# Side-chain swaps in a nanobody against a DUF1795 protein

The target is a DUF1795 domain-containing protein from a Chloroflexota bacterium.

Target sequence: MTESRQGEPLYYGMFKHADAKAGYAVWLPVGWTGLKMGKGHKGAVFFPESEAQDTYFSCESFKLRFAVTEQDVPVLREGFNAGLQALPGVDVESQDETVTPTLIGFDARFTFVEGEAKRKRWVRNIYWGKLQIVFIAQGSTSAEFDYWLPMFYHTMMTFEV

Starting nanobody, numbered sequentially along the chain: QVQLVETGGGLVQAGGSLRLSCATSGFTIKFFDVGWYRQAPGKERELVASISKYGRAEYADSVKGRFTISRDNAKNTISLEMNSLKPDDTAVYYCNIDAYFDDGTTNWGQGTQVTVSS

This is the structural model for those sequences.
């Protein structure tokens, strides 16, 4: 679809996606289609529209060998930034980090090139003890990202560990 | 609904090469590990090669150095380049995606026949 999206998406409620093996829960709009990742991965991907699979919200967790602490922040920031710069044609629009005694997070909103398309993505890399969680919200275009952003934002801000 | 279509099989002489392709529809493959499997007459289906969502490939010992798996996430395709083929490689080849669907099952396509003559 090449046209700008009209209006705001309709919101009919939320459901809780909780994955005890992955160690997180998120609240997702009713009607989004989900696929759980297979053996060897702890995560899932959710599509606001099942036929438009370049617009999605995904989550995946990783168990770390050592608990992450505040002393790790410089090395983690370097890794996060290196990951961004590895994306083709990346243009970072904003970045933030959160450092508390129990939770360390890095997030960025940016555009980049995927195949022949320019995508918009919001990544949050969350560290909680030995748990790393990567949340990705992507729009197939910047316009699609902006259309779904209110729902992406709600889901990103209500996660539980 | 996920659909898997394998192509590229055929009859080839020993020492020859084939390239198998798998087209997927109904979802994007970029979030999942993918693999090629084969089933020879009278044998159980076995994993031949897999490639993780992060790009790490693994191979069965019997095909190491001869087969190369690859993925193209933008085209939703999975490929298997087979070189130095042997009669023992004769089988129906299947691609598959390591994902859990709503009913907890994995879908298989019809496969593509590879026959290697001496």
């Amino acid at each position: 679809m090449t046209e700008s999206r009209q209006g705001e998406p309709l919101y009919y409620g939320m459901f809780k996606h909780a994955d005890a093996k992955a160690g997180y829960a998120v609240w997702l709009p009713v009607g989004w289609t989900g696929l759980k990742m297979g053996k060897g991965h702890k995560g899932a991907v959710f599509f606001p529209e099942s036929e438009a699979q370049d617009t999605y919200f995904s989550c995946e967790s990783f168990k770390l060998r050592f608990a992450v602490t505040e002393q790790d922040v410089p090395v983690l920031r370097e890794g996060f930034n290196a990951g961004l710069q590895a994306l083709p044609g990346v243009d970072v629009e904003s970045q933030d980090e959160t450092v508390t005694p129990t939770l360390i997070g890095f997030d960025a909103r940016f555009t980049f090139v995927e195949g022949e398309a320019k995508r918009k993505r919001w990544v949050r890399n969350i560290y909680w003890g030995k748990l790393q969680i990567v949340f990705i919200a992507q729009g197939s275009t910047s316009a699609e990202f902006d259309y779904w952003l209110p729902m992406f934002y709600h889901t990103m801000m209500t996660f539980e560990v | 609904q996920v659909q898997l279509v394998e192509t590229g099989g055929g009859l080839v002489q020993a020492g020859g090469s084939l390239r198998l392709s798998c087209a997927t529809s109904g979802f994007t493959i970029k979030f999942f590990d993918v693999g090629w499997y084969r089933q020879a007459p009278g044998k159980e289906r076995e994993l031949v090669a897999s490639i993780s969502k992060y790009g790490r490939a693994e191979y069965a010992d019997s095909v190491k150095g001869r087969f190369t798996i690859s993925r193209d996430n933008a085209k939703n395709t999975i490929s298997l380049e087979m070189n130095s083929l042997k009669p023992d490689d004769t089988a129906v080849y299947y691609c598959n995606i390591d994902a859990y669907f709503d009913d907890g099952t994995t879908n298989w396509g019809q496969g593509t026949q590879v026959t290697v003559s001496s």

All structures and binding effects here are model predictions, and experiments might show something different.

## F32M/D33Y

In terms of predicted binding, F32M/D33Y is a large step backward from the starting design, our first parent. Both positions sit in the binder's CDR1 loop. In the parent, F32 rests against target L35 and M37, a hydrophobic patch on a strand, while D33 leans on target H41 and hydrogen-bonds to it.

The mutant cannot be placed reliably on the target, so there are no new contacts to read. Methionine lacks the flat ring of phenylalanine, and tyrosine is much bulkier than aspartate. Either change could be responsible, and neither is kept.

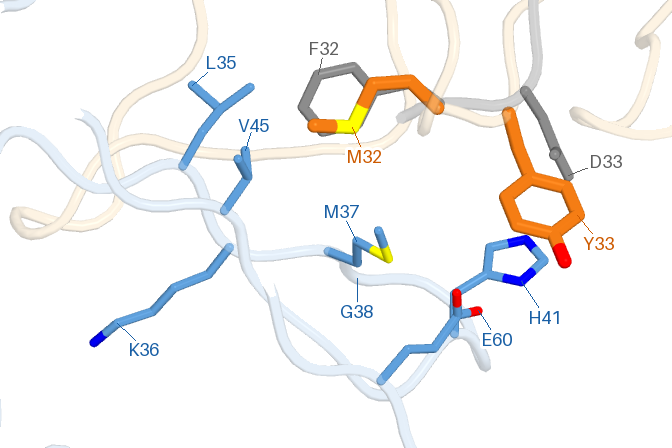
F32M/D33Y near target L35, M37 and H41, with old side chains in gray, new ones in orange and target residues in blue. These views use one predicted model apiece and draw its polar contacts as dashes; only those that persist from model to model count as bonds in the text.

## A99V

With A99V, the modelled complex stays about as stable as before. Binder A99, in CDR3, only grazes target K36, M37 and G38, and valine makes similarly faint contact with L35, K36 and G38. The extra methyl groups seem to find little surface to bury, and the parent keeps its alanine.

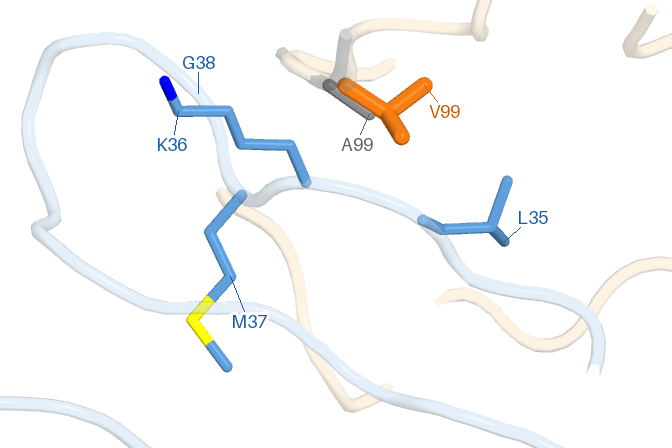
A99V beside the target stretch from L35 to G38.

## F32R

The predicted interaction between the target and the F32R mutant suffers badly. This swap replaces the ring lying on target L35 and M37 while leaving binder D33 alone, and that is enough to leave no dependable bound arrangement. A likely reason is that arginine's charged tip is costly to pull out of water, and leucine and methionine offer it no compensating partner. F32 stays.

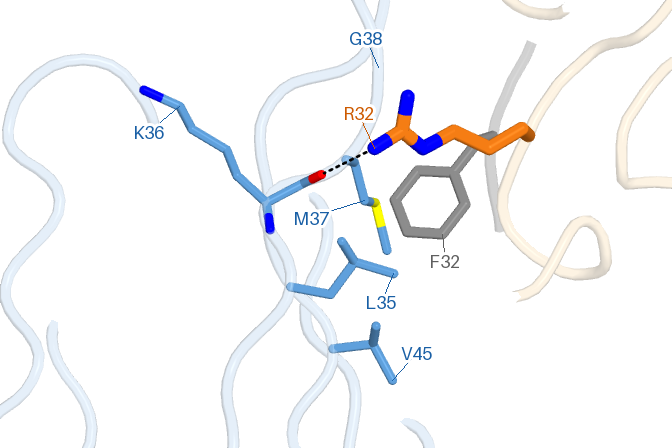
F32R with target L35, M37 and V45.

## F31D

F31D is expected to weaken binding severely. Binder F31, also in CDR1, nestles against target V45, F47 and Y56, a largely nonpolar, aromatic surface built from strands. With aspartate there, the nanobody has no convincing position on the target. A short, charged side chain probably cannot cover that surface or tolerate burial against it, so the parent retains F31.

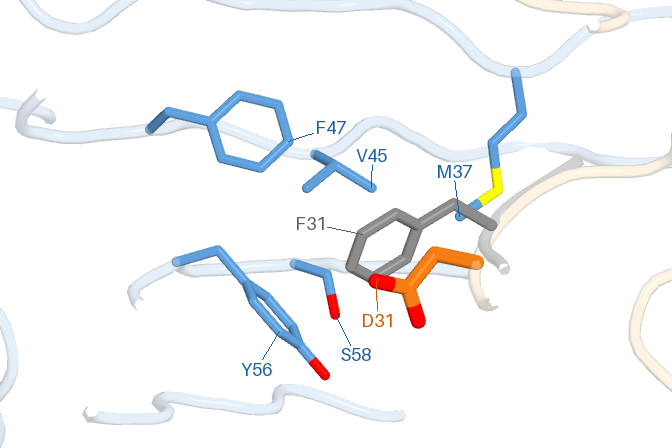
F31D facing target V45, F47 and Y56.

## A99V/Y100G

If A99V/Y100G is introduced into the binder, predicted binding stays about the same. Y100, in CDR3, lies along target K36, M37 and G38, and its backbone hydrogen-bonds to the backbone of K36. Glycine gives up the packing but preserves the bond, while V99 merely brushes target K36 and G38.

Losing an entire ring at so little cost suggests that position 100 contributes mainly through its main chain, although the valine could be masking part of the effect. The pair is not carried forward.

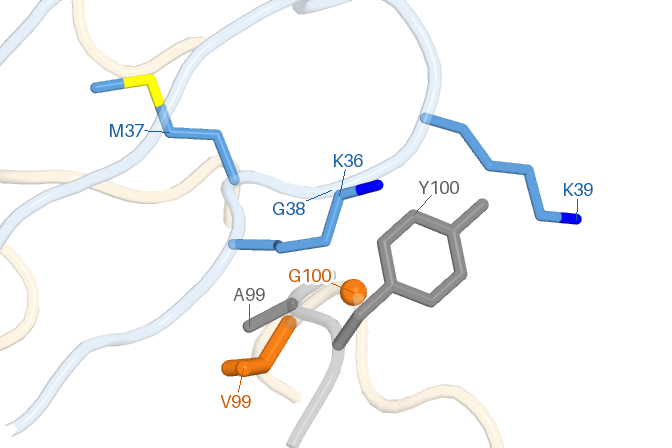
A99V/Y100G alongside target K36, M37, G38 and K39.

## F101W

For computed binding, F101W is an improvement over the parent. This CDR3 residue presses on target L35 both before and after the swap, and next door, binder Y100 stops packing against target K36 and M37.

The gain therefore comes without a new partner. Tryptophan's broader ring may cover the leucine more fully, though the contacts alone do not establish this. The F101W mutant becomes the parent.

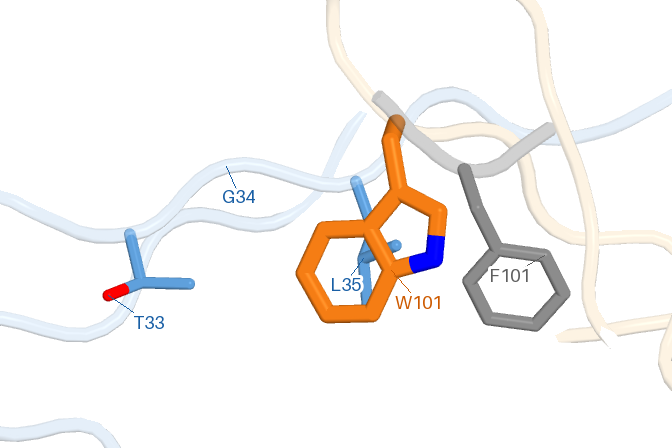
F101W next to target T33, G34 and L35.

## T28S

After T28S, the predicted complex holds together much as it did. Binder T28, in CDR1, makes a backbone hydrogen bond to the target loop residue Q53 and also rests against it. Serine, which lacks threonine's methyl group, keeps the bond and loses the packing. That packing appears to be worth little, and with no gain on offer, T28 remains.

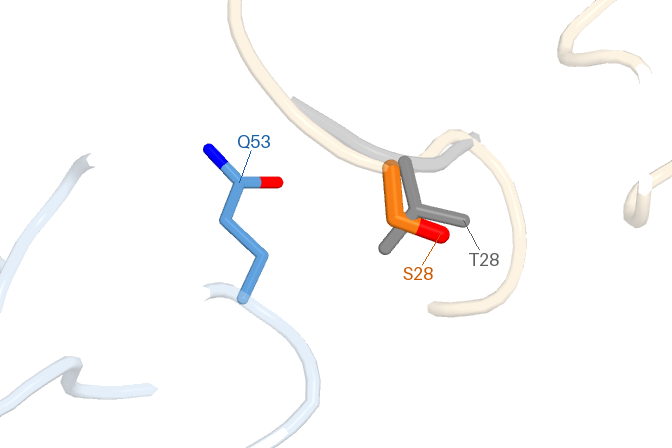
T28S and target Q53.

## A99V again

The modelled interaction between the target and the A99V mutant suffers in the current parent. Locally, little changes: alanine skims target K36, and valine skims K36 and G38. Elsewhere, binder W101 loses its contact with target L35, as does F32 with target V45 and Y100 with target G38. New packing of binder K30, Y54 and Y100 against target Y56, F62 and K36, respectively, apparently does not compensate.

This same swap is neutral when position 101 is phenylalanine. Perhaps a branched valine and the larger tryptophan are hard to accommodate in the same loop. A99 stays, and the comparison shows why a swap must be judged within its parent.

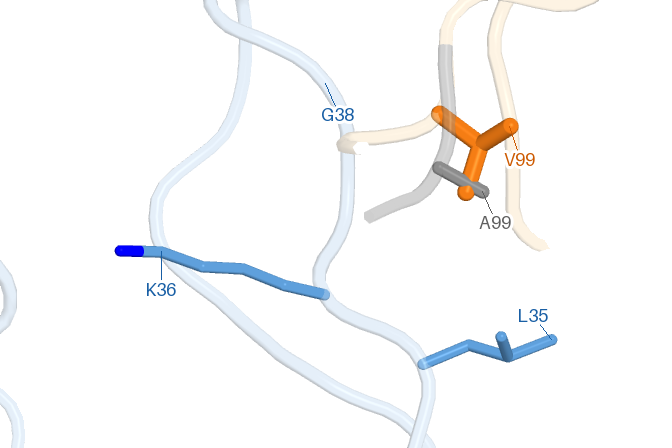
A99V near target L35, K36 and G38.

## D98W

D98W is expected to improve binding. Binder D98, in CDR3, sits against G38 in a target loop, shares a backbone-to-backbone hydrogen bond with it, and also bonds to the backbone of target K39. Tryptophan keeps the G38 contacts and trades the K39 bond for packing against that lysine, whose long hydrocarbon stem suits an aromatic face.

Target K39 also gains packing from binder D33 and a salt bridge with binder E58, while binder Y54 lets go of target H41 and E60. The gain plausibly comes from this fuller enclosure of K39. W98 joins W101 in the parent.

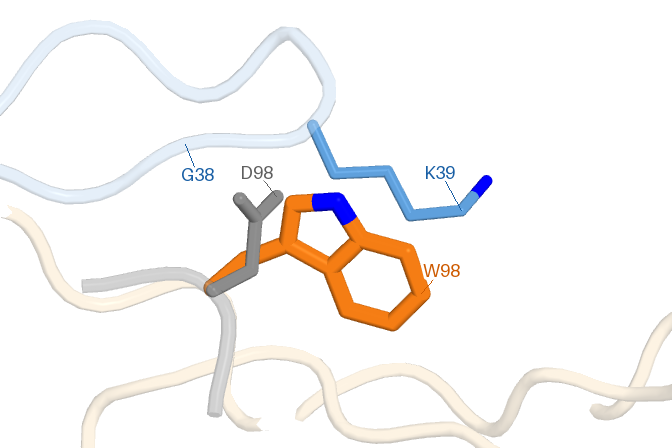
D98W beside target G38 and K39.

## S52T/W98D

Introducing S52T/W98D into the binder weakens its predicted binding. Position 52, in CDR2, has no lasting contact with the target as either serine or threonine. Returning position 98 to aspartate restores the hydrogen bond to the backbone of target K39, but that lysine loses its packing with binder residues 98 and 33 and its salt bridge with binder E58.

Since D98W alone helps, its reversal is the likelier cause, although S52T is never tested separately. Neither swap is kept.

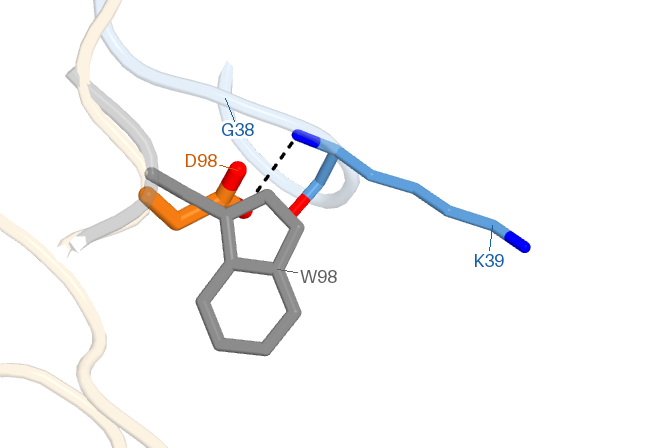
W98D with target G38 and K39.

## T28S again

In terms of modelled binding, T28S is neither a gain nor a loss relative to this parent. Both residues make the backbone hydrogen bond to target Q53, but now serine is the one that also packs against it. The packing comes and goes without moving the outcome, which again suggests that it matters little. The parent keeps T28.

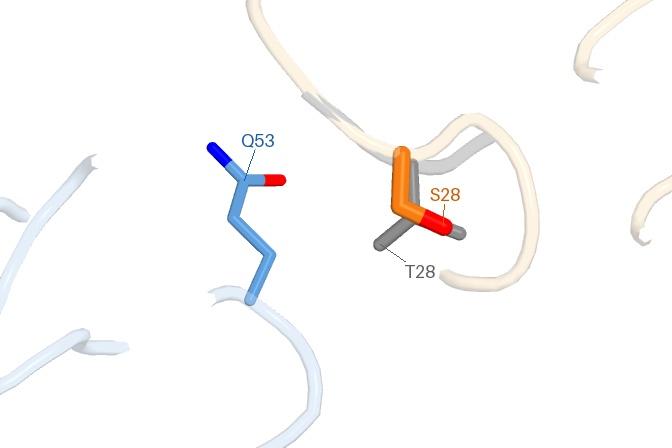
T28S next to target Q53.

## Y100D

Owing to Y100D, the predicted complex weakens sharply. Aspartate retains the backbone bond to target K36 but loses tyrosine's contact with target G38. Further off, binder G26 loses its backbone bond to target Q53, F32 its contact with target V45, and E58 its salt bridge with target K39. Hydrogen bonds appear from binder S50 to target K39 and from binder Y54 to target E60, without rescuing the mutant.

Glycine is tolerated here in the starting design, alongside A99V, so the missing ring is unlikely to be the whole explanation. More probably, a negative charge at this spot unsettles how the nanobody sits. Y100 stays.

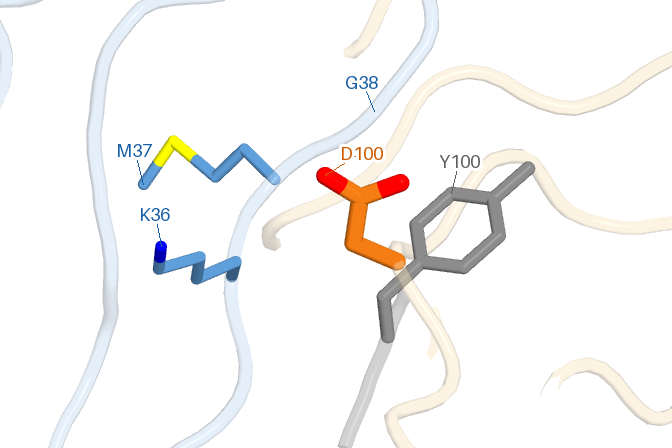
Y100D along target K36, M37 and G38.

## E58P

The computed interaction between the target and the E58P mutant suffers greatly. Binder E58, in CDR2, forms the salt bridge with target K39, and with proline in its place no trustworthy complex emerges.

Losing the charge pair may be only part of the cost, since earlier parents dock without that bridge. Proline also restricts the backbone and removes an amide hydrogen, which could distort this part of the nanobody. The swap is dropped.

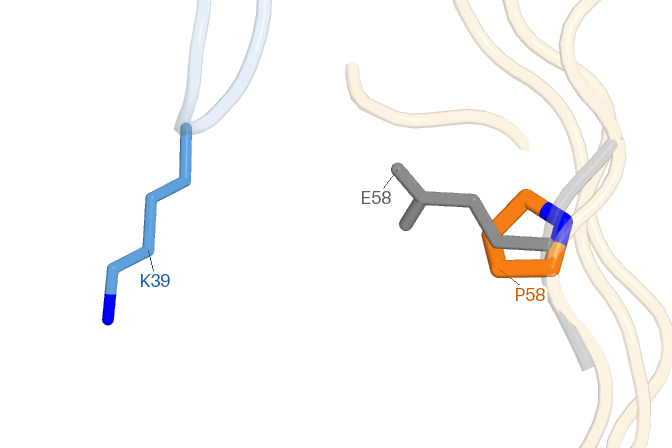
E58P and target K39.

## F27I/D102E

F27I/D102E is expected to strengthen binding. In CDR1, isoleucine lies against target L35, as phenylalanine does in the parent. In CDR3, glutamate makes only glancing contact with target K36, like the aspartate it replaces.

These unchanged partners do not explain the gain. Isoleucine might fit the leucine more snugly, or the longer acid might better complement the lysine's charge, but neither swap can take the credit alone. Both enter the parent.

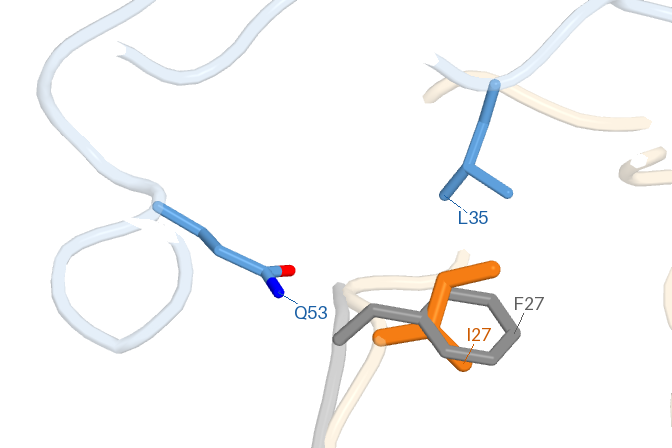
F27I near target L35 and Q53.

## F32Q

If F32Q is introduced, binding to the target is predicted to fall steeply. In this parent, binder F32 touches target V45 as well as L35 and M37, and glutamine leaves the nanobody without a credible placement. Because glutamine is polar but uncharged, the earlier F32R result probably reflects more than charge. Both swaps remove an aromatic ring from a hydrophobic patch, and F32 is retained.

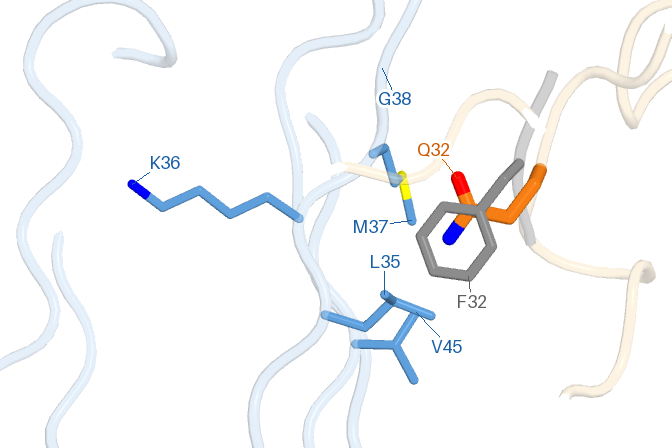
F32Q facing target L35, M37 and V45.

## The final design and what the target wants

The best design overall is F27I/D98W/F101W/D102E, which is predicted to bind far better than the starting nanobody and has a confidently modelled interface.

Final sequence: QVQLVETGGGLVQAGGSLRLSCATSGITIKFFDVGWYRQAPGKERELVASISKYGRAEYADSVKGRFTISRDNAKNTISLEMNSLKPDDTAVYYCNIWAYWEDGTTNWGQGTQVTVSS

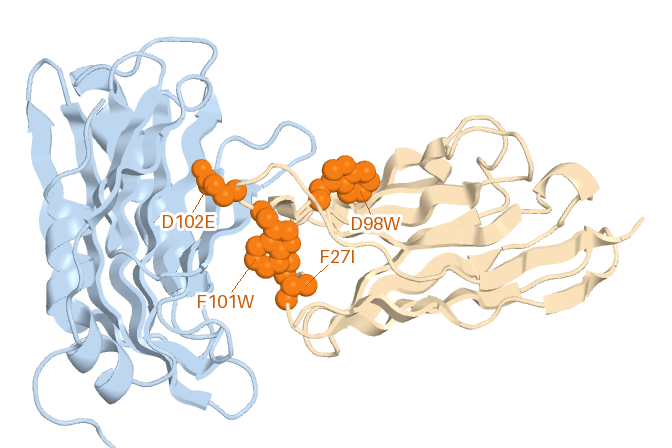
The whole final complex, with the target in pale blue, the binder in pale orange and the side chains that differ from the start as orange spheres.

The predictions favor a binder that covers the target's hydrophobic strands. Binder F31 lies on target V45, F47 and Y56, and binder F32 on target L35, M37 and V45, and both positions appear to need a large nonpolar side chain. Tryptophan is preferred to phenylalanine at binder position 101, where it finally meets target T33 and L35. Binder I27 also rests on L35, though its benefit is seen only together with E102.

At the neighboring target loop, the predictions favor surrounding K39, with tryptophan at binder position 98 and glutamate at 58. Binder D33 contacts both target K39 and H41, and further salt bridges link binder K30 to target D54 and E114, and binder K53 to target E60, although these side chains are not tested individually. Backbone hydrogen bonds tie binder positions 98 and 100 to target G38 and K36, and positions 26 and 28 to target Q53, with serine and threonine serving about equally at 28.

The predictions argue against polar or charged replacements at binder positions 31 and 32, aspartate at 98 or 100, proline at 58, and valine at 99 once W101 is present.